# Binder mutations against an Archease domain-containing protein

The target is an Archease domain-containing protein from Ignavibacteria.

Target sequence: MSWEYNFLDHTADIAVDIKADTLDELFMASAYSWRDYISDDDNSFSSEKHLLDLSENNLEVLLVSFLSELNFLYQSESWMMDKVNSLIITEKNDSWNLNAEILGQSFNRKEMNLKTEIKAITYHQMEIKEQQGRFSTRIVFDI

Starting minibinder: MSEAVRNALDALRKVATEGDSDDDFSRQIFQLAARPFMRAARKEGYTAEEVLEMVADVLERAEGFRRDLEEAVEAFARQ

A model of the two together, with the target as the first chain:
Amino acid sequence: MSWEYNFLDHTADIAVDIKADTLDELFMASAYSWRDYISDDDNSFSSEKHLLDLSENNLEVLLVSFLSELNFLYQSESWMMDKVNSLIITEKNDSWNLNAEILGQSFNRKEMNLKTEIKAITYHQMEIKEQQGRFSTRIVFDI
Amino acid sequence: MSEAVRNALDALRKVATEGDSDDDFSRQIFQLAARPFMRAARKEGYTAEEVLEMVADVLERAEGFRRDLEEAVEAFARQ
């Protein structure tokens, strides 16, 4: 088990490189990179659950769909994910599915000191690669 | 309009401007970018007519995504 992410500088956007041993871990690390960017707070006691069941016909589109759902909950529902409790990526026929349980909590937007918000998750030059049993990708956050 | 709607609309505009409507991946990304905008607009009570007005410039900038955008607005109007 292991995964990692590293933020990179870009002009108007933030890029992050992610490496992991499994697709599940690649997606988890991607979620944690998003979470790390939006807030410095460590809310290890968050207990509110959201269940996600996402399907796309392309793995890169599935990753963006996943991160976009986290970002939507944050921006539009004032609910911030703090932990991925479980996450499973499956492939069937021409479809990719993500099932996840994420933990977080609602927050009061008026009382939060938030970092710069992510406007969107971009798809620019995103490619999930597998080499020698490890997965990697680059994600660009539009800020 | 709220910041959530504005951010989602700006993201949709960017995808439309940078995408290639002849490319299947670009079309999927456009459709995916439309989802958070439509969800945020519905949550905030915009009508289908108001949504169409907000995205009118997307049609002018990226006419190749017209069918995708019209389908999204039609889906918005049905709910």
């Amino acid at each position: 088990m292991s995964w990692e992410y590293n933020f990179l500088d870009h002009t108007a956007d933030i890029a992050v490189d992610i490496k992991a041993d499994t697709l599940d871990e690649l997606f988890m690390a991607s979620a944690y990179s998003w979470r790390d960017y939006i807030s410095d707070d460590d809310n290890s006691f968050s207990s509110e659950k959201h269940l996600l069941d996402l399907s796309e016909n392309n793995l890169e589109v599935l990753l963006v769909s996943f991160l976009s759902e986290l970002n939507f909950l944050y921006q539009s529902e004032s609910w911030m994910m703090d932990k991925v409790n479980s996450l499973i990526i499956t492939e069937k026929n021409d479809s990719w599915n993500l099932n996840a349980e994420i933990l977080g909590q609602s927050f009061n937007r008026k009382e939060m000191n938030l970092k710069t918000e992510i406007k969107a998750i971009t798809y620019h030059q995103m490619e999930i690669k597998e080499q020698q049993g490890r997965f990697s990708t680059r994600i660009v956050f539009d800020i | 309009m709220s910041e959530a709607v504005r951010n989602a609309l700006d993201a949709l505009r960017k995808v439309a401007t940078e995408g290639d409507s002849d490319d299947d991946f670009s079309r999927q990304i456009f459709q995916l970018a439309a989802r958070p905008f439509m969800r945020a607009a519905r949550k905030e009570g915009y009508t289908a007519e108001e949504v169409l007005e907000m995205v009118a410039d997307v049609l002018e900038r990226a006419e190749g995504f017209r069918r995708d955008l019209e389908e999204a607005v039609e889906a918005f109007a049905r709910q």

Every structure and binding outcome described here is a computational prediction, not a measurement.

## The face of helix 2

Step 1. Computationally, the binder carrying Leu32Tyr binds far less favorably than the starting design, which serves as the template until a variant surpasses it. Binder Leu32, in helix 2, rests against target Val64, Ser65 and Tyr123, whereas the tyrosine variant cannot be placed reliably. A long, hydroxyl-tipped ring probably fits this largely nonpolar site poorly.

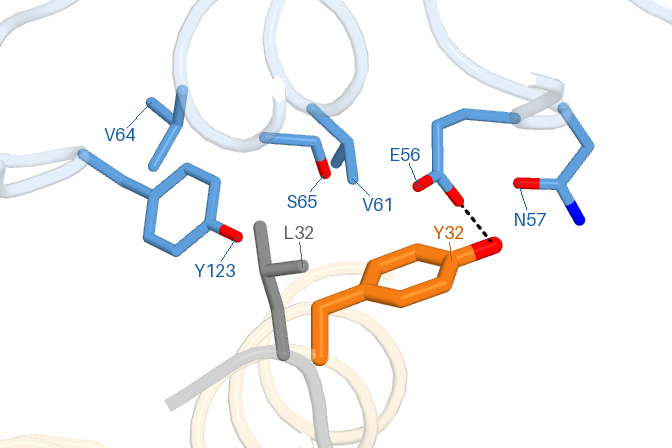
Leu32Tyr near target Val61, Val64, Ser65 and Tyr123, with the old side chain gray, the new one orange and target residues blue. In every panel, a dashed line is a polar contact in that particular model; the description keeps to bonds found in a majority of the models.

Step 2. Lys43Val is predicted to be affinity-neutral, and the template stays. Binder Lys43, further along helix 2, lies against target Ser76 and forms a salt bridge with target Glu77. Valine only grazes these residues and target Phe72, so the bridge appears to be worth little.

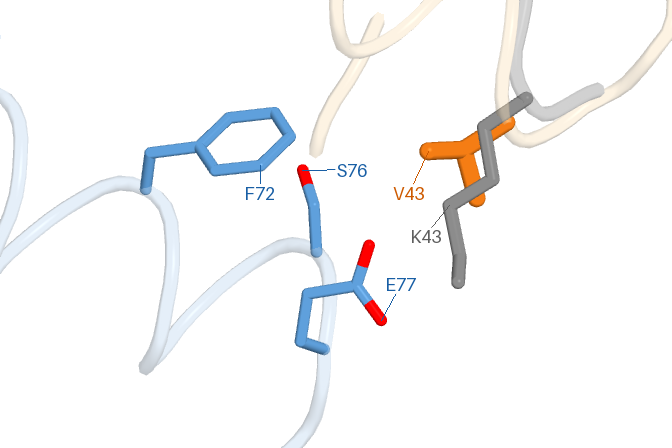
Lys43Val beside target Phe72, Ser76 and Glu77.

## Charged and nonpolar contacts on helices 1 and 2

Step 3. Introduced into this binder, Lys14Arg is a predicted improvement and is carried forward. Both side chains reach from helix 1 to form salt bridges with target Asp13 and Asp142, but arginine also lies against the latter. Its broad guanidinium group may serve the paired carboxylates better. Elsewhere, binder Gln28 gains a hydrogen bond to target Asn57.

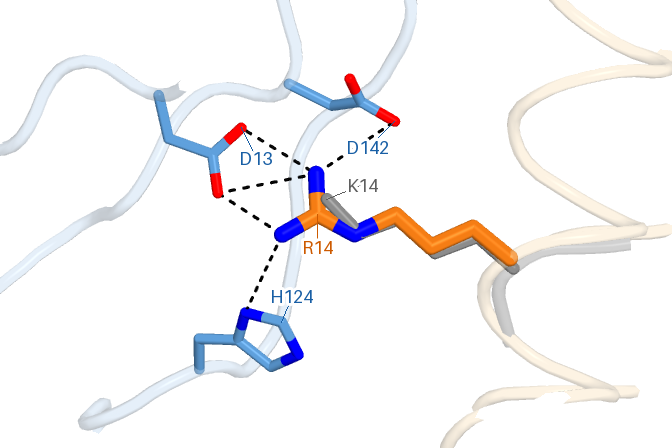
Lys14Arg with target Asp13, His124 and Asp142.

Step 4. The Lys43Phe variant has stronger modelled binding than the template and replaces it. Phenylalanine gives up the salt bridge but settles against target Phe72 as well as Ser76 and Glu77. Since valine makes no difference here, the gain plausibly comes from the ring's reach, not simply from removing a charge. Binder Leu32 picks up target Val61, while binder Phe25 leaves target Tyr123 and the extra contacts from step 3 fade.

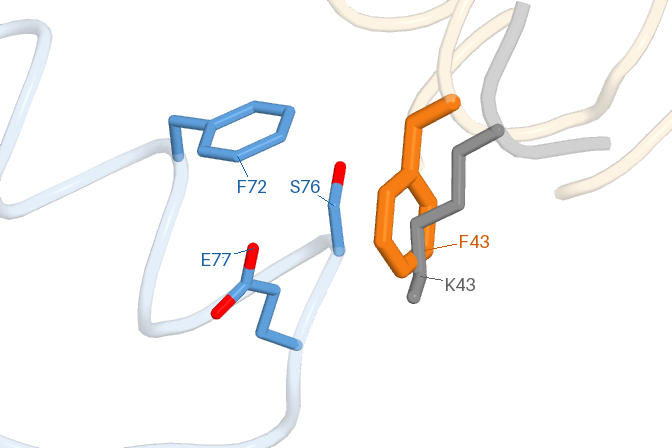
Lys43Phe among target Phe72, Ser76 and Glu77.

Step 5. The computed verdict on Ala11Asn is a large loss, so it is dropped. Binder Ala11, in helix 1, only brushes target Lys119, Ala120 and Asp142. Asparagine presses against target Ala120 and the binder shifts. Binder Leu32 gains target Val64, but the template's hydrogen bond from binder Asn7 to target Gln75 breaks, as does its salt bridge from binder Asp10 to target Lys119. The larger side chain seems to wedge helix 1 out of place.

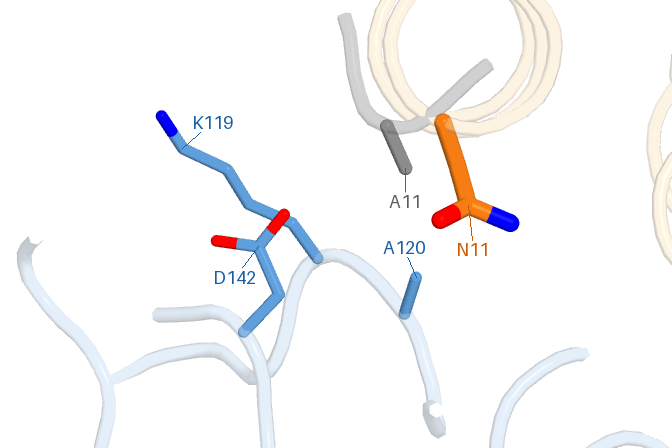
Ala11Asn next to target Lys119, Ala120 and Asp142.

Step 6. With Arg14Ala + Arg35Lys, the modelled complex seems much more loosely bound than the template, which stands. Alanine cannot bridge to target Asp13 and Asp142. Lysine keeps the charge of binder Arg35 but may not reproduce its salt bridge to target Glu56 and hydrogen bond to target Ser65. No dependable binding geometry emerges, and the two effects cannot be separated.

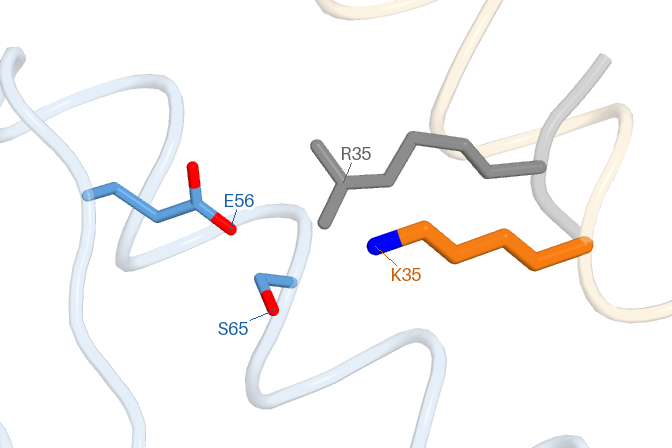
Arg35Lys near target Glu56 and Ser65.

## Helix 1 and the periphery

Step 7. The binder carrying Glu3Thr + Glu63Pro is computed to bind more favorably and becomes the template. Binder Glu3, at the start of helix 1, sits close to the like charge of target Glu117, whereas neutral threonine just skims target Glu117 and Gln75. Binder position 63 is in a loop and makes no lasting target contact before or after. Relief of repulsion and stiffening of the loop are both plausible, but neither mutation is tested alone.

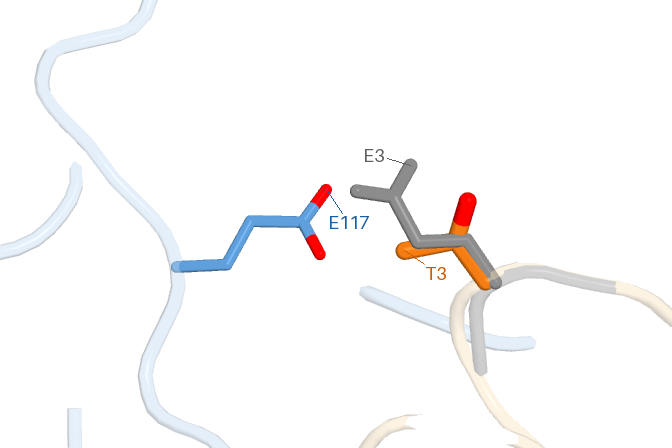
Glu3Thr beside target Glu117.

Step 8. Ala11Leu + Arg61Glu is predicted to be strongly affinity-reducing and is discarded. Binder Ala11 now nestles against target Lys119, while leucine meets target Ala120 instead. The binder's Asn7 and Asp10 lose the same interactions as in step 5, and its Arg35 loses the hydrogen bond to target Ser65. This again suggests crowding, although the charge reversal in helix 3, which has no stable target contact in either form, could contribute.

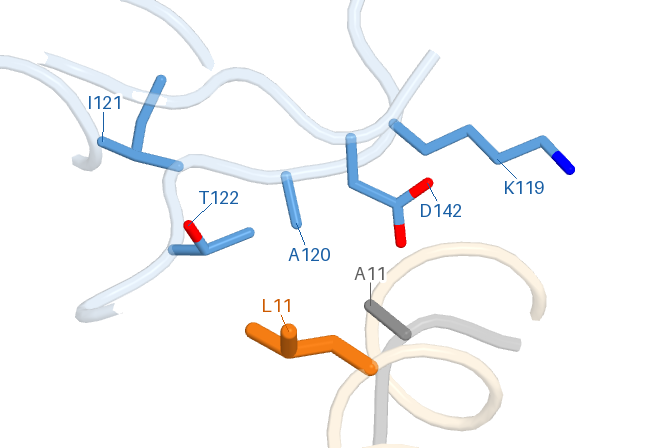
Ala11Leu alongside target Lys119, Ala120, Thr122 and Asp142.

Step 9. Ser26Glu + Tyr46Glu is a major predicted setback, leaving the template unchanged. Neither binder Ser26 in helix 2 nor binder Tyr46 in a loop holds a persistent target contact, yet the variant's placement becomes uncertain. The contacts do not explain this result.

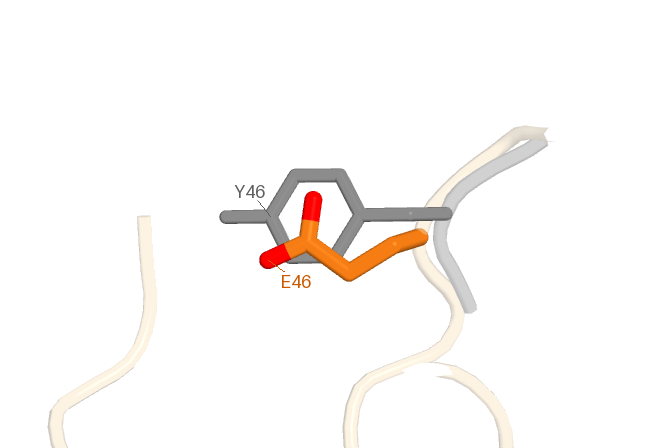
Tyr46Glu, with the variant laid onto the earlier design's pose and no target residue close enough to draw.

Step 10. The Asp10Tyr + Arg14Tyr variant has far weaker computed binding than the template and is set aside. Binder Asp10 pairs with target Lys119, while binder Arg14 touches target Thr11 and bridges to target Asp13 and Asp142. Uncharged tyrosines cannot replace these salt bridges, which may be why no convincing complex forms. Each mutation's share is unknown.

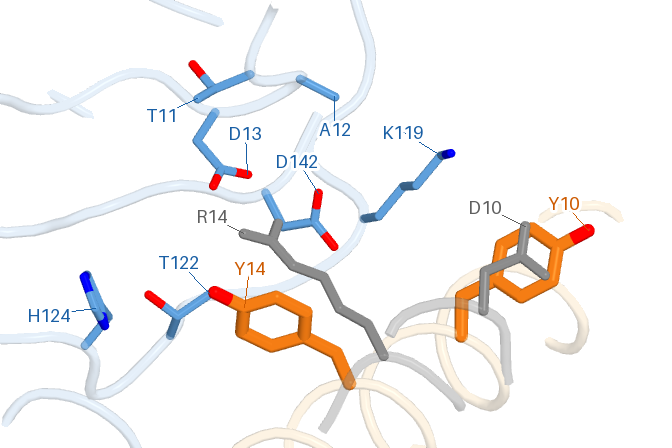
Asp10Tyr + Arg14Tyr near target Thr11, Asp13, Lys119 and Asp142.

Step 11. For Ala11Gln + Phe43Val, the predicted verdict is a heavy loss, and the template holds. Glutamine adds bulk where binder Ala11 meets target Lys119, and valine removes the ring that covers target Phe72, Ser76 and Glu77. The variant has no trustworthy placement, and earlier steps suggest that both mutations could hurt.

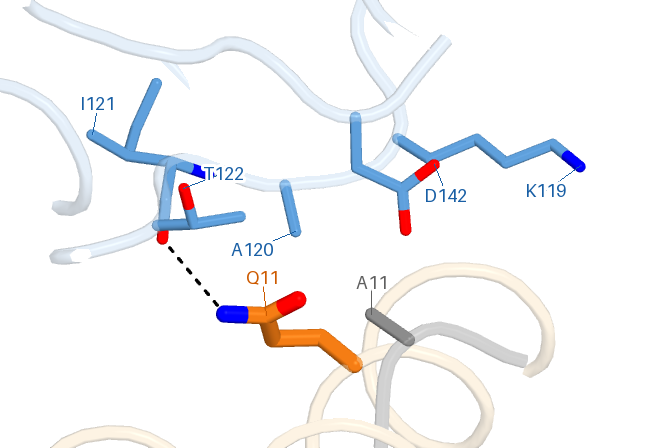
Ala11Gln by target Lys119, Ala120 and Asp142.

Step 12. With Ser26Glu, the modelled complex seems just as tightly bound as the template, so the mutation is not adopted. Neither serine nor glutamate engages the target consistently. The loss in step 9 therefore points to Tyr46Glu or to the combination, perhaps through an effect on the binder's own fold.

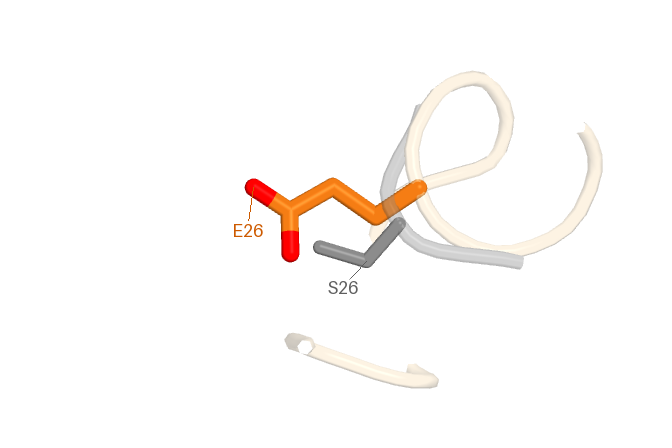
Ser26Glu, with no target residue near enough to be shown.

Step 13. Computationally, Ala11Asn on the present template binds far less favorably and is not kept. In place of alanine's contact with target Lys119, there is now no reliable bound arrangement at all. The mutations at binder positions 3 and 63 apparently do not make room for asparagine.

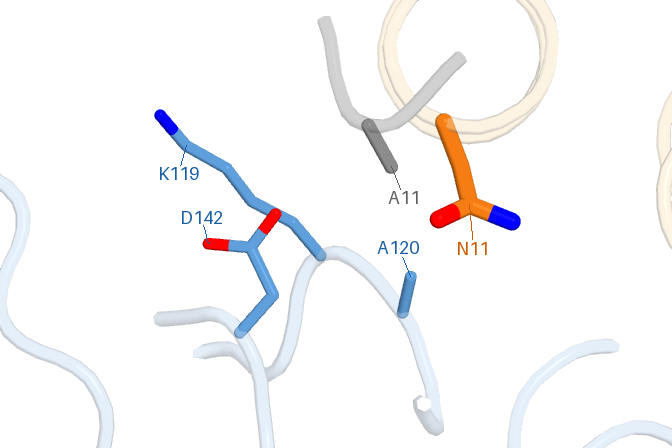
Ala11Asn with target Lys119, Ala120 and Asp142.

Step 14. The prediction marks Asp10Ile + Ala40Asn as sharply affinity-reducing, and the template remains. Isoleucine removes the charge that pairs with target Lys119. Asparagine, a poorer helix former than alanine, enlarges a helix 2 position that lightly touches target Phe72 and Ser76. Either could account for the poorly defined complex.

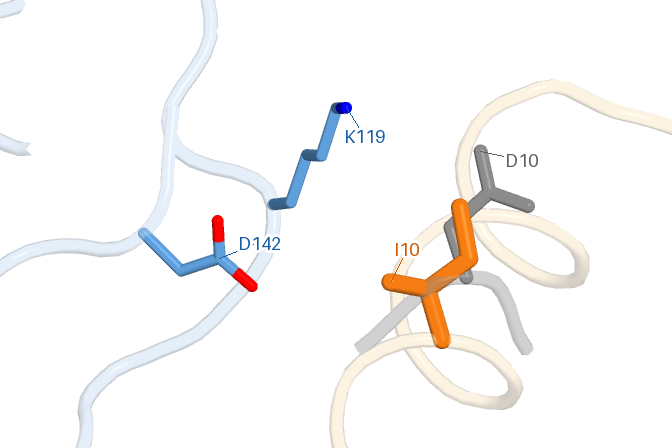
Asp10Ile near target Lys119 and Asp142.

## Helix 2 around target Ser65 and Phe72

Step 15. Introduced alone, Arg35Asn is a large setback for predicted binding and is rejected. Binder Arg35 reaches both target Glu56 and Ser65, while the short, neutral asparagine keeps no regular target contact. Binder Phe43 also slips off target Phe72. Arginine's length and charge thus appear to help seat helix 2.

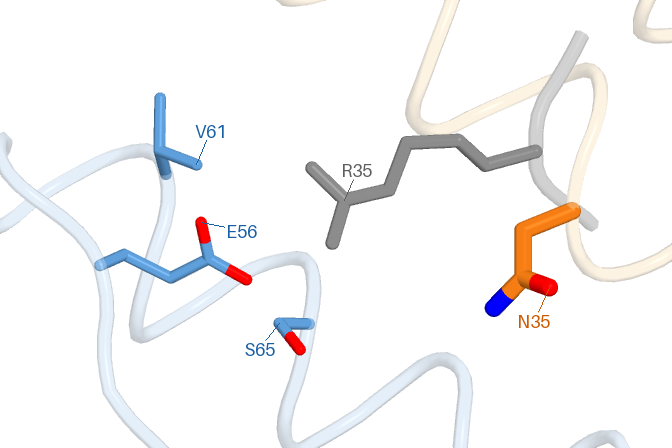
Arg35Asn facing target Glu56, Val61 and Ser65.

Step 16. Modelled binding of the Leu32Tyr + Arg39Met variant is much weaker than that of the template, which is retained. Binder Leu32 now rests on target Val61 and Tyr123, and binder Arg39 bridges to target Glu69 while lying along target Phe72. Methionine cannot form that bridge, and the variant's position is unresolved. Tyrosine alone has a similar effect in step 1, so little can be concluded about methionine.

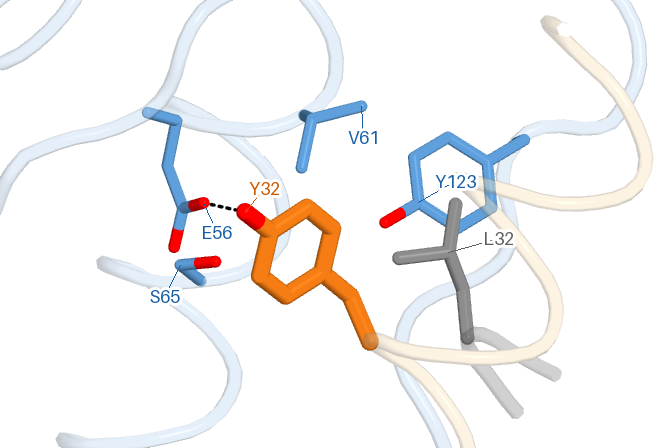
Leu32Tyr among target Glu56, Val61, Ser65 and Tyr123.

Step 17. The computed verdict on Arg39Tyr + Ala40Gly is a steep loss, and neither is carried forward. Tyrosine lacks the charge to pair with target Glu69. Glycine removes the methyl group near target Phe72 and Ser76 and may loosen helix 2. The variant finds no credible docking position, and either mutation may be responsible.

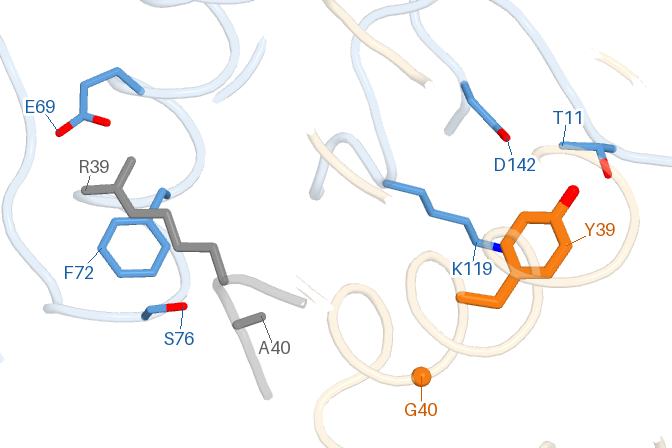
Arg39Tyr + Ala40Gly laid onto the earlier design's pose, near target Glu69, Phe72 and Ser76.

Step 18. With Leu32Val + Phe43Ser, the predicted complex seems more loosely bound, so the template stays. Valine meets target Ser65 instead of Val61 and Tyr123, and serine loses the ring's contacts. The binder shifts: its Arg14 and Glu18 gain hydrogen bonds to target His124, and its Phe25 meets target Asn58. These apparently fail to offset the reduced packing and the broken links from binder Asp10 to target Lys119 and binder Arg35 to target Ser65.

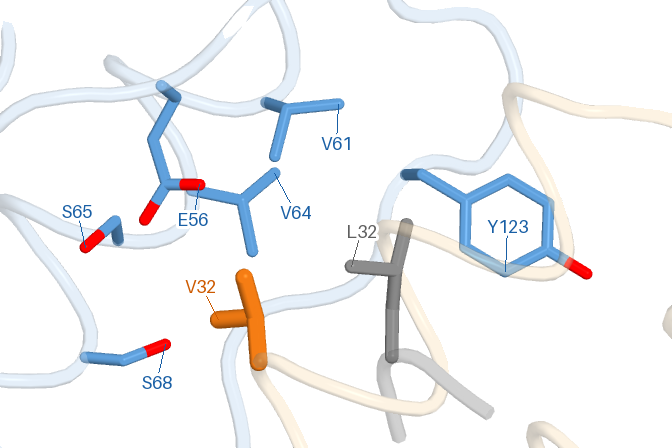
Leu32Val near target Val61, Ser65 and Tyr123.

## The whole complex

The best design overall is the template from step 7, carrying Glu3Thr + Lys14Arg + Lys43Phe + Glu63Pro. It is predicted to bind far better than the starting design, with a confidently modelled interface.

Final sequence: MSTAVRNALDALRRVATEGDSDDDFSRQIFQLAARPFMRAARFEGYTAEEVLEMVADVLERAPGFRRDLEEAVEAFARQ

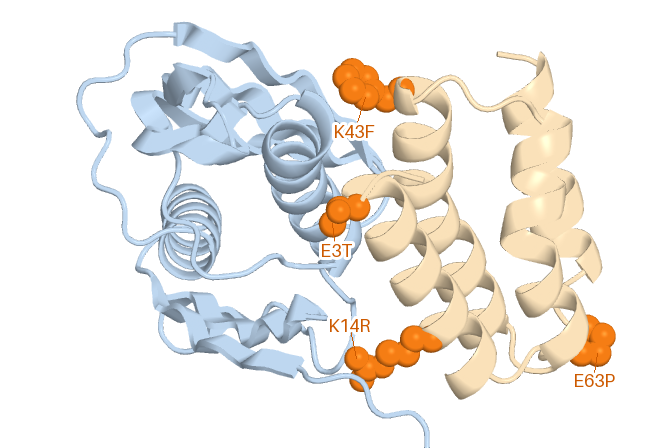
The whole final complex, with the target pale blue, the binder pale orange and side chains that differ from the start as orange spheres.

## What this target wants

On binder helix 1, the predictions favor arginine at 14 for target Asp13 and Asp142, and a small alanine at 11 beside target Lys119. The best design also pairs binder Asp10 with target Lys119 and hydrogen-bonds binder Asn7 to target Gln75 and Glu117. A neutral residue at binder position 3 may help near target Glu117, though that evidence is shared with Pro63.

On binder helix 2, they favor leucine at 32 against target Val61 and Tyr123, arginine at 35 for target Glu56 and Ser65, and phenylalanine at 43 over target Phe72, Ser76 and Glu77. Binder Ile29 adds nonpolar contact with target Tyr123, and binder Arg39 complements target Glu69 and Phe72.

The predictions argue against enlarging binder position 11, placing tyrosine at 32, or putting a short, neutral residue at 35. Replacing binder Asp10, Arg39, Ala40 or Tyr46 also looks risky, although those changes are seen only in paired mutations.